The target is an antibiotic biosynthesis monooxygenase from Alicyclobacillus.

Target sequence: MYVVHSTIQVPMEWIDDVIALYRQRSRLVDHWPGFVSFALLQNEHRTGELTIQLVWQSKAHYLAWVQSDDFRRVHEREEALVAQGFPHPRPLVRKYEVVAT

Starting minibinder: NEEENEELNVMINVSEYYLDKYSKELGPLKKLLKRILKRLKKITDPKEMEKKKMMLFIVMSDAASHVPGFPLDFFLQ

Modelled complex:
Amino acid sequence: MYVVHSTIQVPMEWIDDVIALYRQRSRLVDHWPGFVSFALLQNEHRTGELTIQLVWQSKAHYLAWVQSDDFRRVHEREEALVAQGFPHPRPLVRKYEVVAT
Amino acid sequence: NEEENEELNVMINVSEYYLDKYSKELGPLKKLLKRILKRLKKITDPKEMEKKKMMLFIVMSDAASHVPGFPLDFFLQ
């Protein structure tokens, strides 16, 4: 199994709104081959830090997702906004192979 | 500055229009997105413009992930 963490910093005055958005997320990734689970994690001590956890059956399934039209469509448009001066929440990405259960 | 805030408010108004247009596709998410946009429109402090932009980006990206036809390209060029 392959685990991906994407960690972002959210202003504290907006943290509850961002969490609410993730509760109603589109779930496009959920239907992609090899998807296992999604979780939104909040750091207990740094409560503005949110981590998106995606679990995949394999690294190959994850790589297929990030090359998908669904992924590319959103991220290309986000890049266009950044080019126009919008600040991007720049995720810190960490990737893990599951080596024990 | 005032020109930047006016541009952001135009984008918020356009976003609100499209949230209403795609009400069926968005379902209960529409109310949440409109609430965030309403809060953003009240921000006028120049020191808060980076956060206003960031939150508007999040709203627009989230709506686009639910509705493929939702516009993100308010700015040509």

Nothing here was measured in a lab: all structures and effects on binding are a model's predictions.

What does M54F do in the binder's third helix? It is predicted to improve binding and is carried forward. The methionine rests against the target's P11 and P89. Phenylalanine keeps both and reaches V10, while binder P68 picks up target R73. A broad, flat ring probably covers this nonpolar patch more fully.

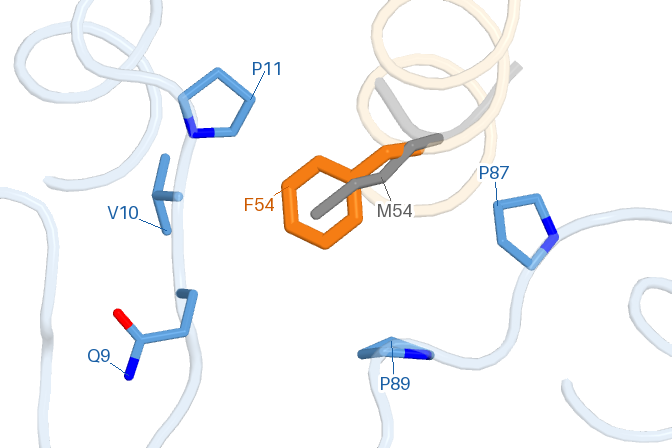
M54F beside target V10, P11 and P89, with the old side chain gray, the new one orange and target residues blue. Here and below, any dashes link polar atoms that lie close in one sampled model; a bond that most other predictions lack is treated as absent in the text.

Does D62S, further along that helix, make a difference? Predicted binding is about the same, so D62 stays. Either side chain only grazes target L21, and a new contact between binder L76 and target Q84 brings no evident benefit.

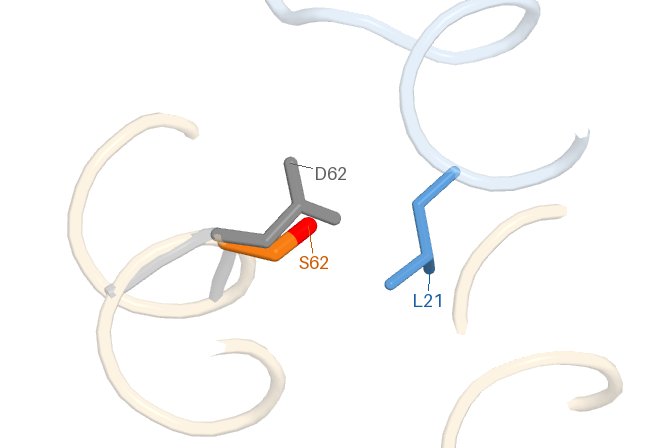
D62S next to target L21.

How about S65D, another turn along? This variant is expected to be a stronger binder and becomes the best design so far. Serine merely brushes the target, whereas aspartate forms a salt bridge with target R77. Binder A64 and L76 gain contacts as M60 and S61 lose theirs, but the new pairing of opposite charges is the likeliest source of the gain.

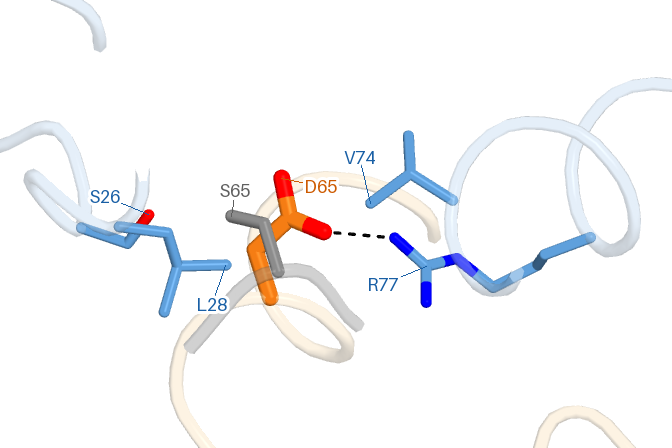
S65D among target S26, L28, V74 and R77.

What happens with F57S + F75W + L76Q? Together they are predicted to impair binding severely and are dropped. In the third helix, binder F57 nestles among target E78, L81, F86 and P89, where serine holds no lasting contact. The binder shifts, and its W75 and Q76 end up by target V93 and K95. Losing the ring is a plausible cause, though the mutations are not tested separately.

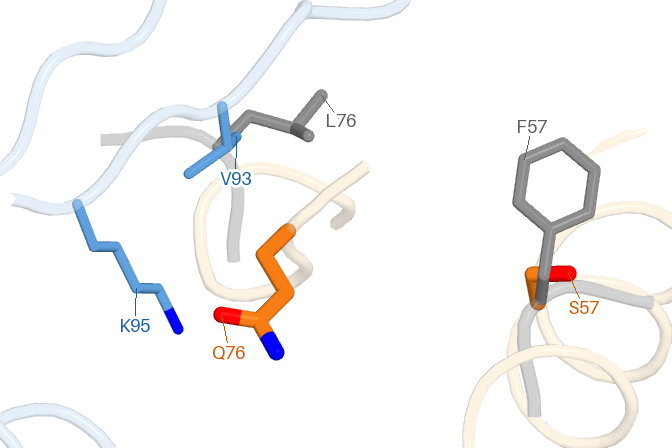
F57S and L76Q with target V93 and K95, the old binder overlaid on the new placement.

How does L32S + L33F + L40S fare in the second helix? It is expected to be a far weaker binder and is set aside. The leucines cover target A20, L21 and W14, and the variant cannot be placed reliably on the target. Small polar serines probably strip away that greasy cover, though the bulkier phenylalanine may contribute.

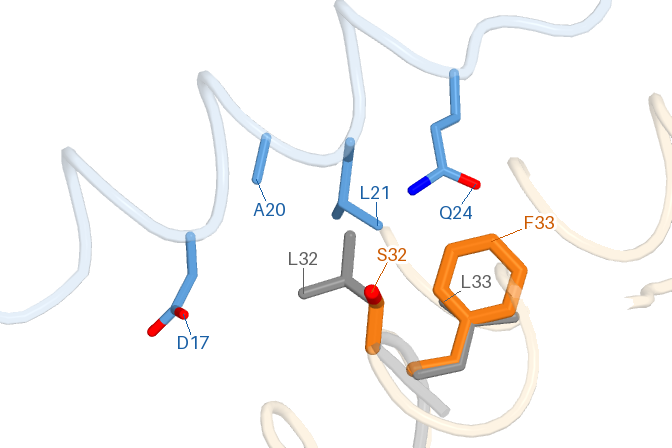
L32S and L33F near target A20 and L21, with the variant overlaid on the earlier placement.

What about H66Y, late in the third helix? It is predicted to impair binding, so H66 stays. Histidine hydrogen-bonds to the backbone of target Q24 and S26 and lies against R25. Tyrosine retains only the S26 interactions. Binder M60 and S61 regain contacts, but these apparently cannot make up for the smaller ring's fit.

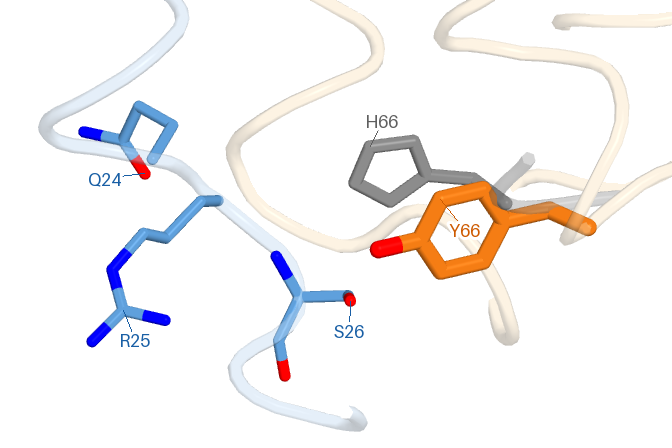
H66Y beside target Q24, R25 and S26.

What follows from D65P, one position earlier? The variant is expected to be a weaker binder and is not kept. Proline touches target S26 and L28 but gives up the salt bridge to R77, which binder D73 now makes. Binder L29 and H66 also lose hydrogen bonds to target Q24. Besides removing the charge, proline may distort the helix.

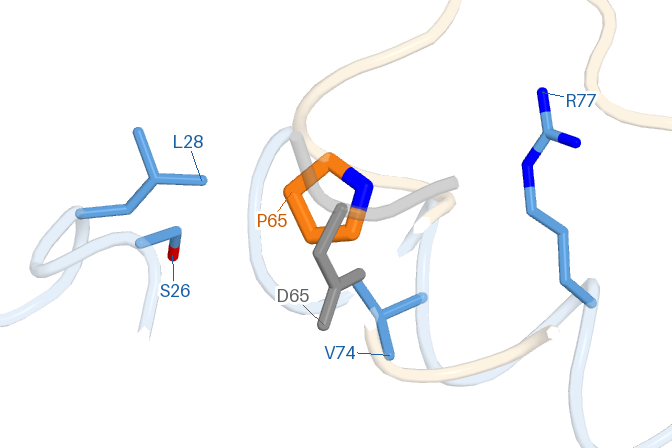
D65P with target S26, L28 and R77.

How does Y17K + L33M + S61N, spread over the first three helices, turn out? It is predicted to improve binding, and all three mutations join the best design so far. Binder position 17 has no stable target contact either way, and position 33 keeps touching target L21. Where S61 only skimmed the surface, N61 hydrogen-bonds to target R77 through both side chain and backbone. That suggests an explanation, but this variant cannot assign credit.

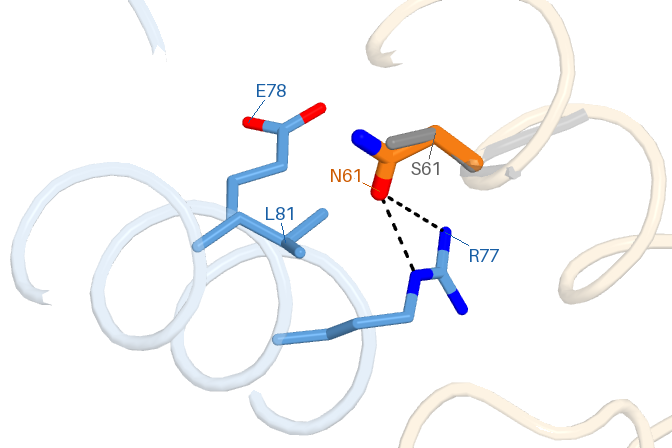
S61N near target R77, E78 and L81.

Does K30G in the second helix matter? Predicted binding is essentially unchanged, and K30 is retained. Neither residue engages the target steadily, and glycine's tendency to loosen helices carries no apparent cost here.

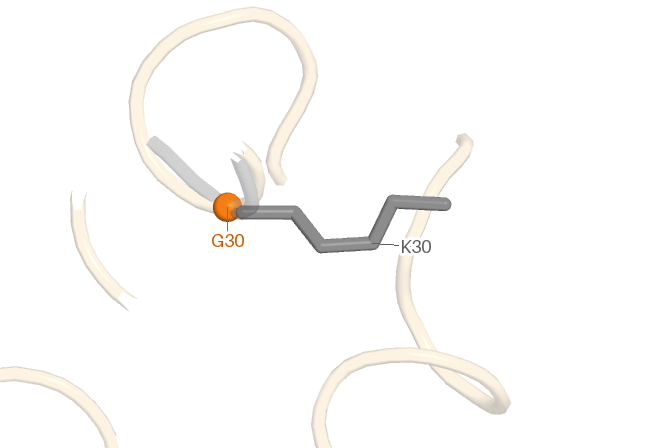
K30G, with no target residue near enough to draw.

What comes of R39L + M55W + F57V, across the second and third helices? This variant is expected to be a much weaker binder and is discarded. Binder R39 had offered a salt bridge to target D17 and a hydrogen bond to the E13 backbone. Binder M55 had leaned on target W14 and V18, and F57 on the patch around L81 and F86. With all three replaced, no dependable arrangement emerges, and any of them could be responsible.

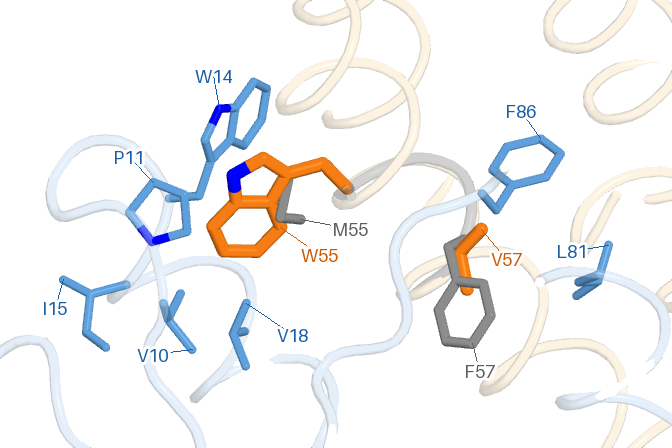
F57V and M55W near target W14, V18, L81 and F86, with the variant overlaid on the earlier placement.

And F57M by itself? It is predicted to impair binding sharply, so F57 remains. This single mutation leaves the model unsure where the binder sits. Methionine is hydrophobic too, so the site around target L81, F86 and P89 seems to need the ring's size and shape.

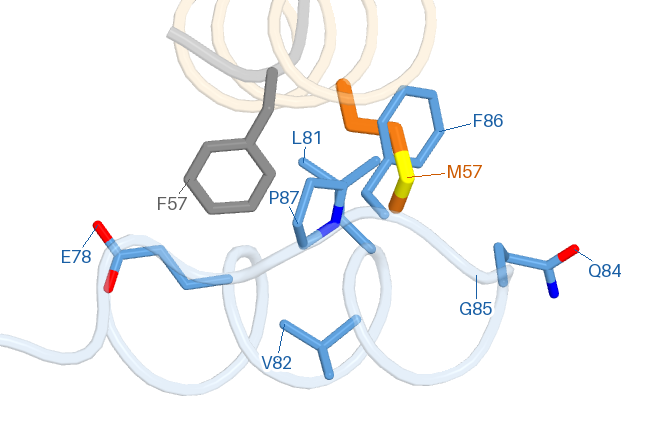
F57M near target E78, L81 and F86, with the variant overlaid on the earlier placement.

What does L76K do in the binder's tail? Binding is predicted to hold about level, and the mutation is not adopted. Leucine touches target A80 while lysine finds no regular partner, suggesting that this contact is dispensable.

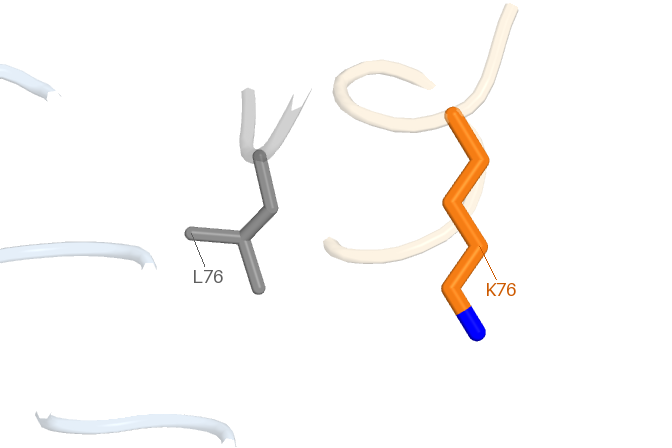
L76K, with the old binder overlaid on the new placement and no target residue close enough to show.

What if M33L restores the second helix's original leucine? Predicted binding hardly moves, and M33 stays. Both residues sit against target L21. The earlier three-mutation gain therefore probably comes from S61N or Y17K, with the contacts pointing to S61N.

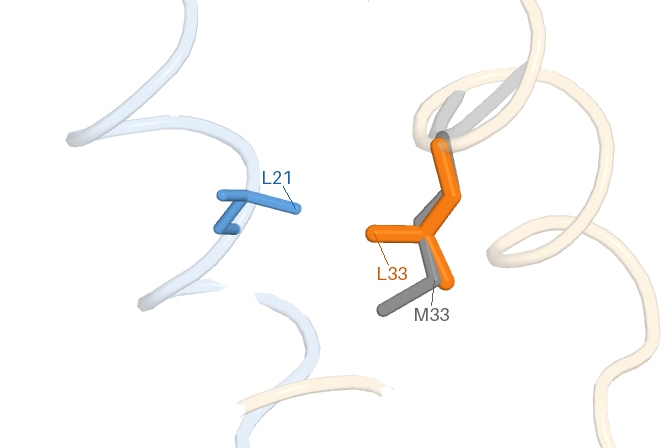
M33L beside target L21.

How does the third helix take H66W? The variant is expected to be a weaker binder and is passed over. Tryptophan still meets target S26 but loses the R25 contact and the hydrogen bonds to the Q24 and S26 backbone. As with tyrosine, a larger ring seems unable to reproduce histidine's bonding geometry.

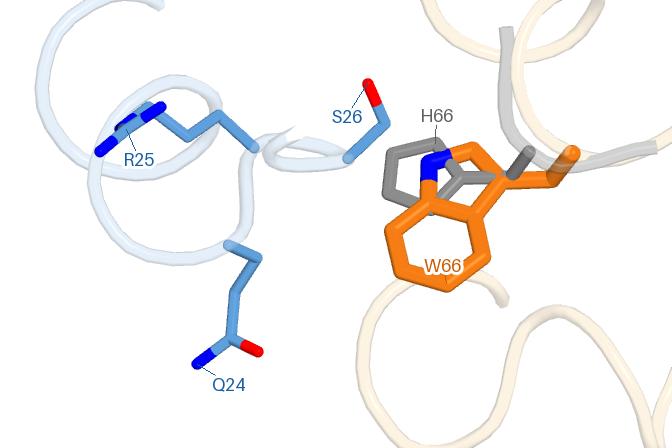
H66W with target Q24, R25 and S26.

What is the effect of D65S, a return to the starting residue? It is predicted to impair binding, so D65 is kept. The salt bridge to target R77 disappears, and serine only brushes S26 and L28. Binder N61 also loses its hydrogen bonds to R77, which suggests that the aspartate holds the arginine where N61 can reach it.

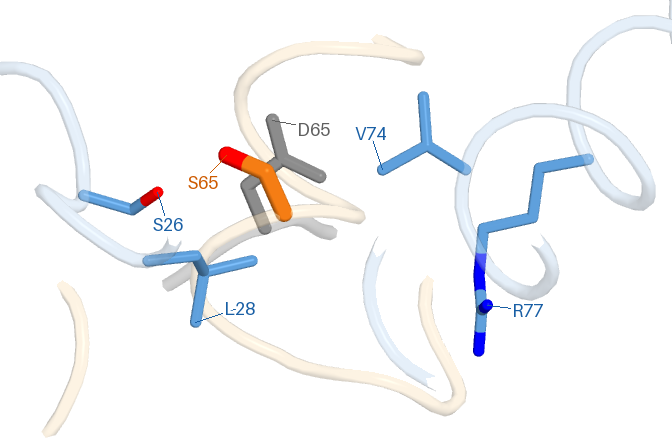
D65S among target S26, L28, V74 and R77.

Where does F54K, back up the third helix, lead? This variant is expected to be a far weaker binder and is rejected. Phenylalanine covers target V10 and P11, whereas lysine yields no trustworthy complex. Since methionine and phenylalanine both fit, the likely problem is burying a charge against a nonpolar surface.

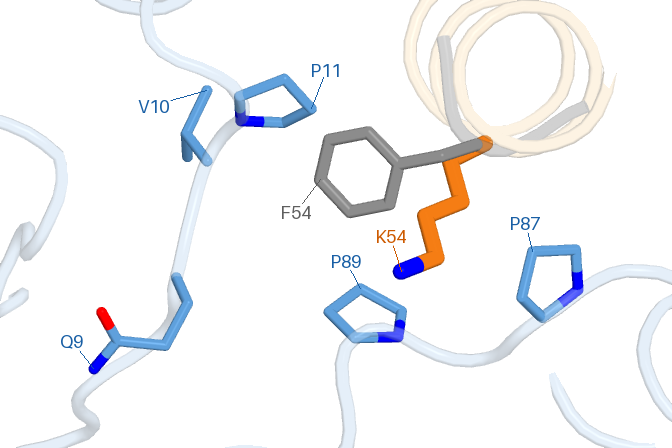
F54K near target V10, P11 and P89, with the variant overlaid on the earlier placement.

Does E50Y, a turn earlier, change anything? Predicted binding is much the same, and E50 stays. Tyrosine settles against target P87, which glutamate scarcely reaches, but the closer contact brings no clear advantage.

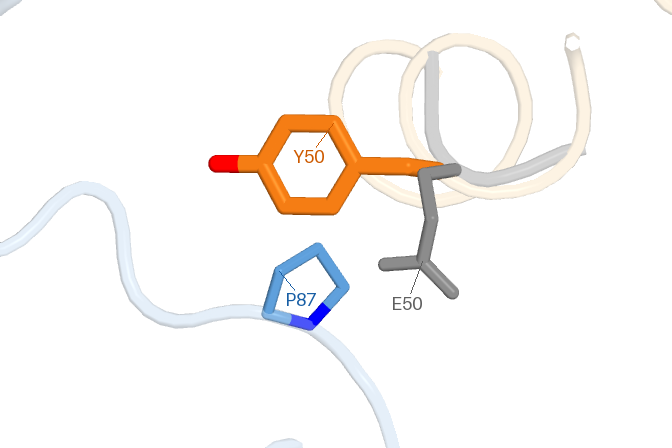
E50Y beside target P87.

What about K31E + D62S + D65S, in the second and third helices? The combination is predicted to impair binding and is not kept. Binder position 31 still has no steady partner, and position 62 still grazes target L21. Target R77 again loses its links to binder positions 61 and 65, although it gains a hydrogen bond to the backbone of binder F70. Given the earlier single mutations, D65S is probably enough to explain the decline.

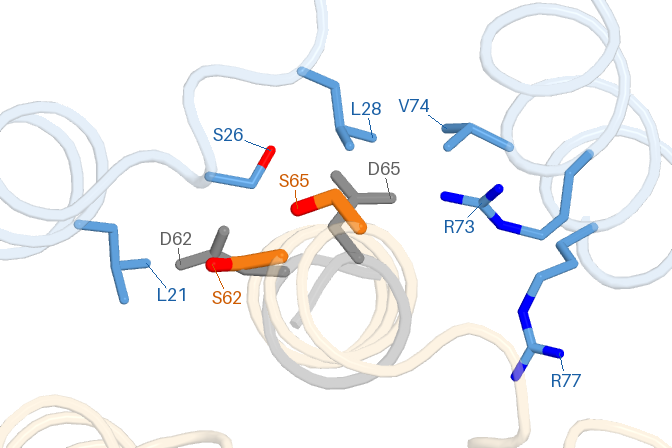
D65S and D62S with target L21, S26, L28 and R77.

The best design overall carries Y17K + L33M + M54F + S61N + S65D. It is expected to be a far stronger binder than the starting design, and its interface is modelled with confidence.

Final sequence: NEEENEELNVMINVSEKYLDKYSKELGPLKKLMKRILKRLKKITDPKEMEKKKFMLFIVMNDAADHVPGFPLDFFLQ

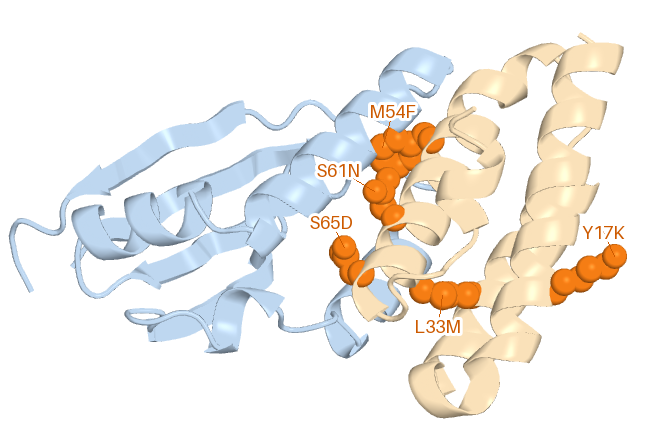
The final complex, with the target pale blue, the binder pale orange and side chains that differ from the start as orange spheres.

The predictions favor a binder with phenylalanines at 54 and 57, the first against target V10 and P11, the second among target L81, F86 and P89. Further along that helix they favor polar side chains: aspartate at 65 to pair with target R77, probably asparagine at 61 to hydrogen-bond to the same arginine, and histidine at 66 for the backbone of target Q24 and S26.

The modelled interface also uses nonpolar side chains at binder 32, 33, 36, 40 and 55 to cover the target surface from W14 to L21, and arginines at 35 and 39 to pair with target D17. Leucine and methionine serve about equally at 33, while the others were changed only in groups or not at all.

The predictions argue against removing the ring at binder 57, putting lysine at 54, losing the negative charge at 65 or enlarging the ring at 66, and probably against serines at 32 and 40. They are largely indifferent to the single mutations tried at 30, 50, 62 and 76.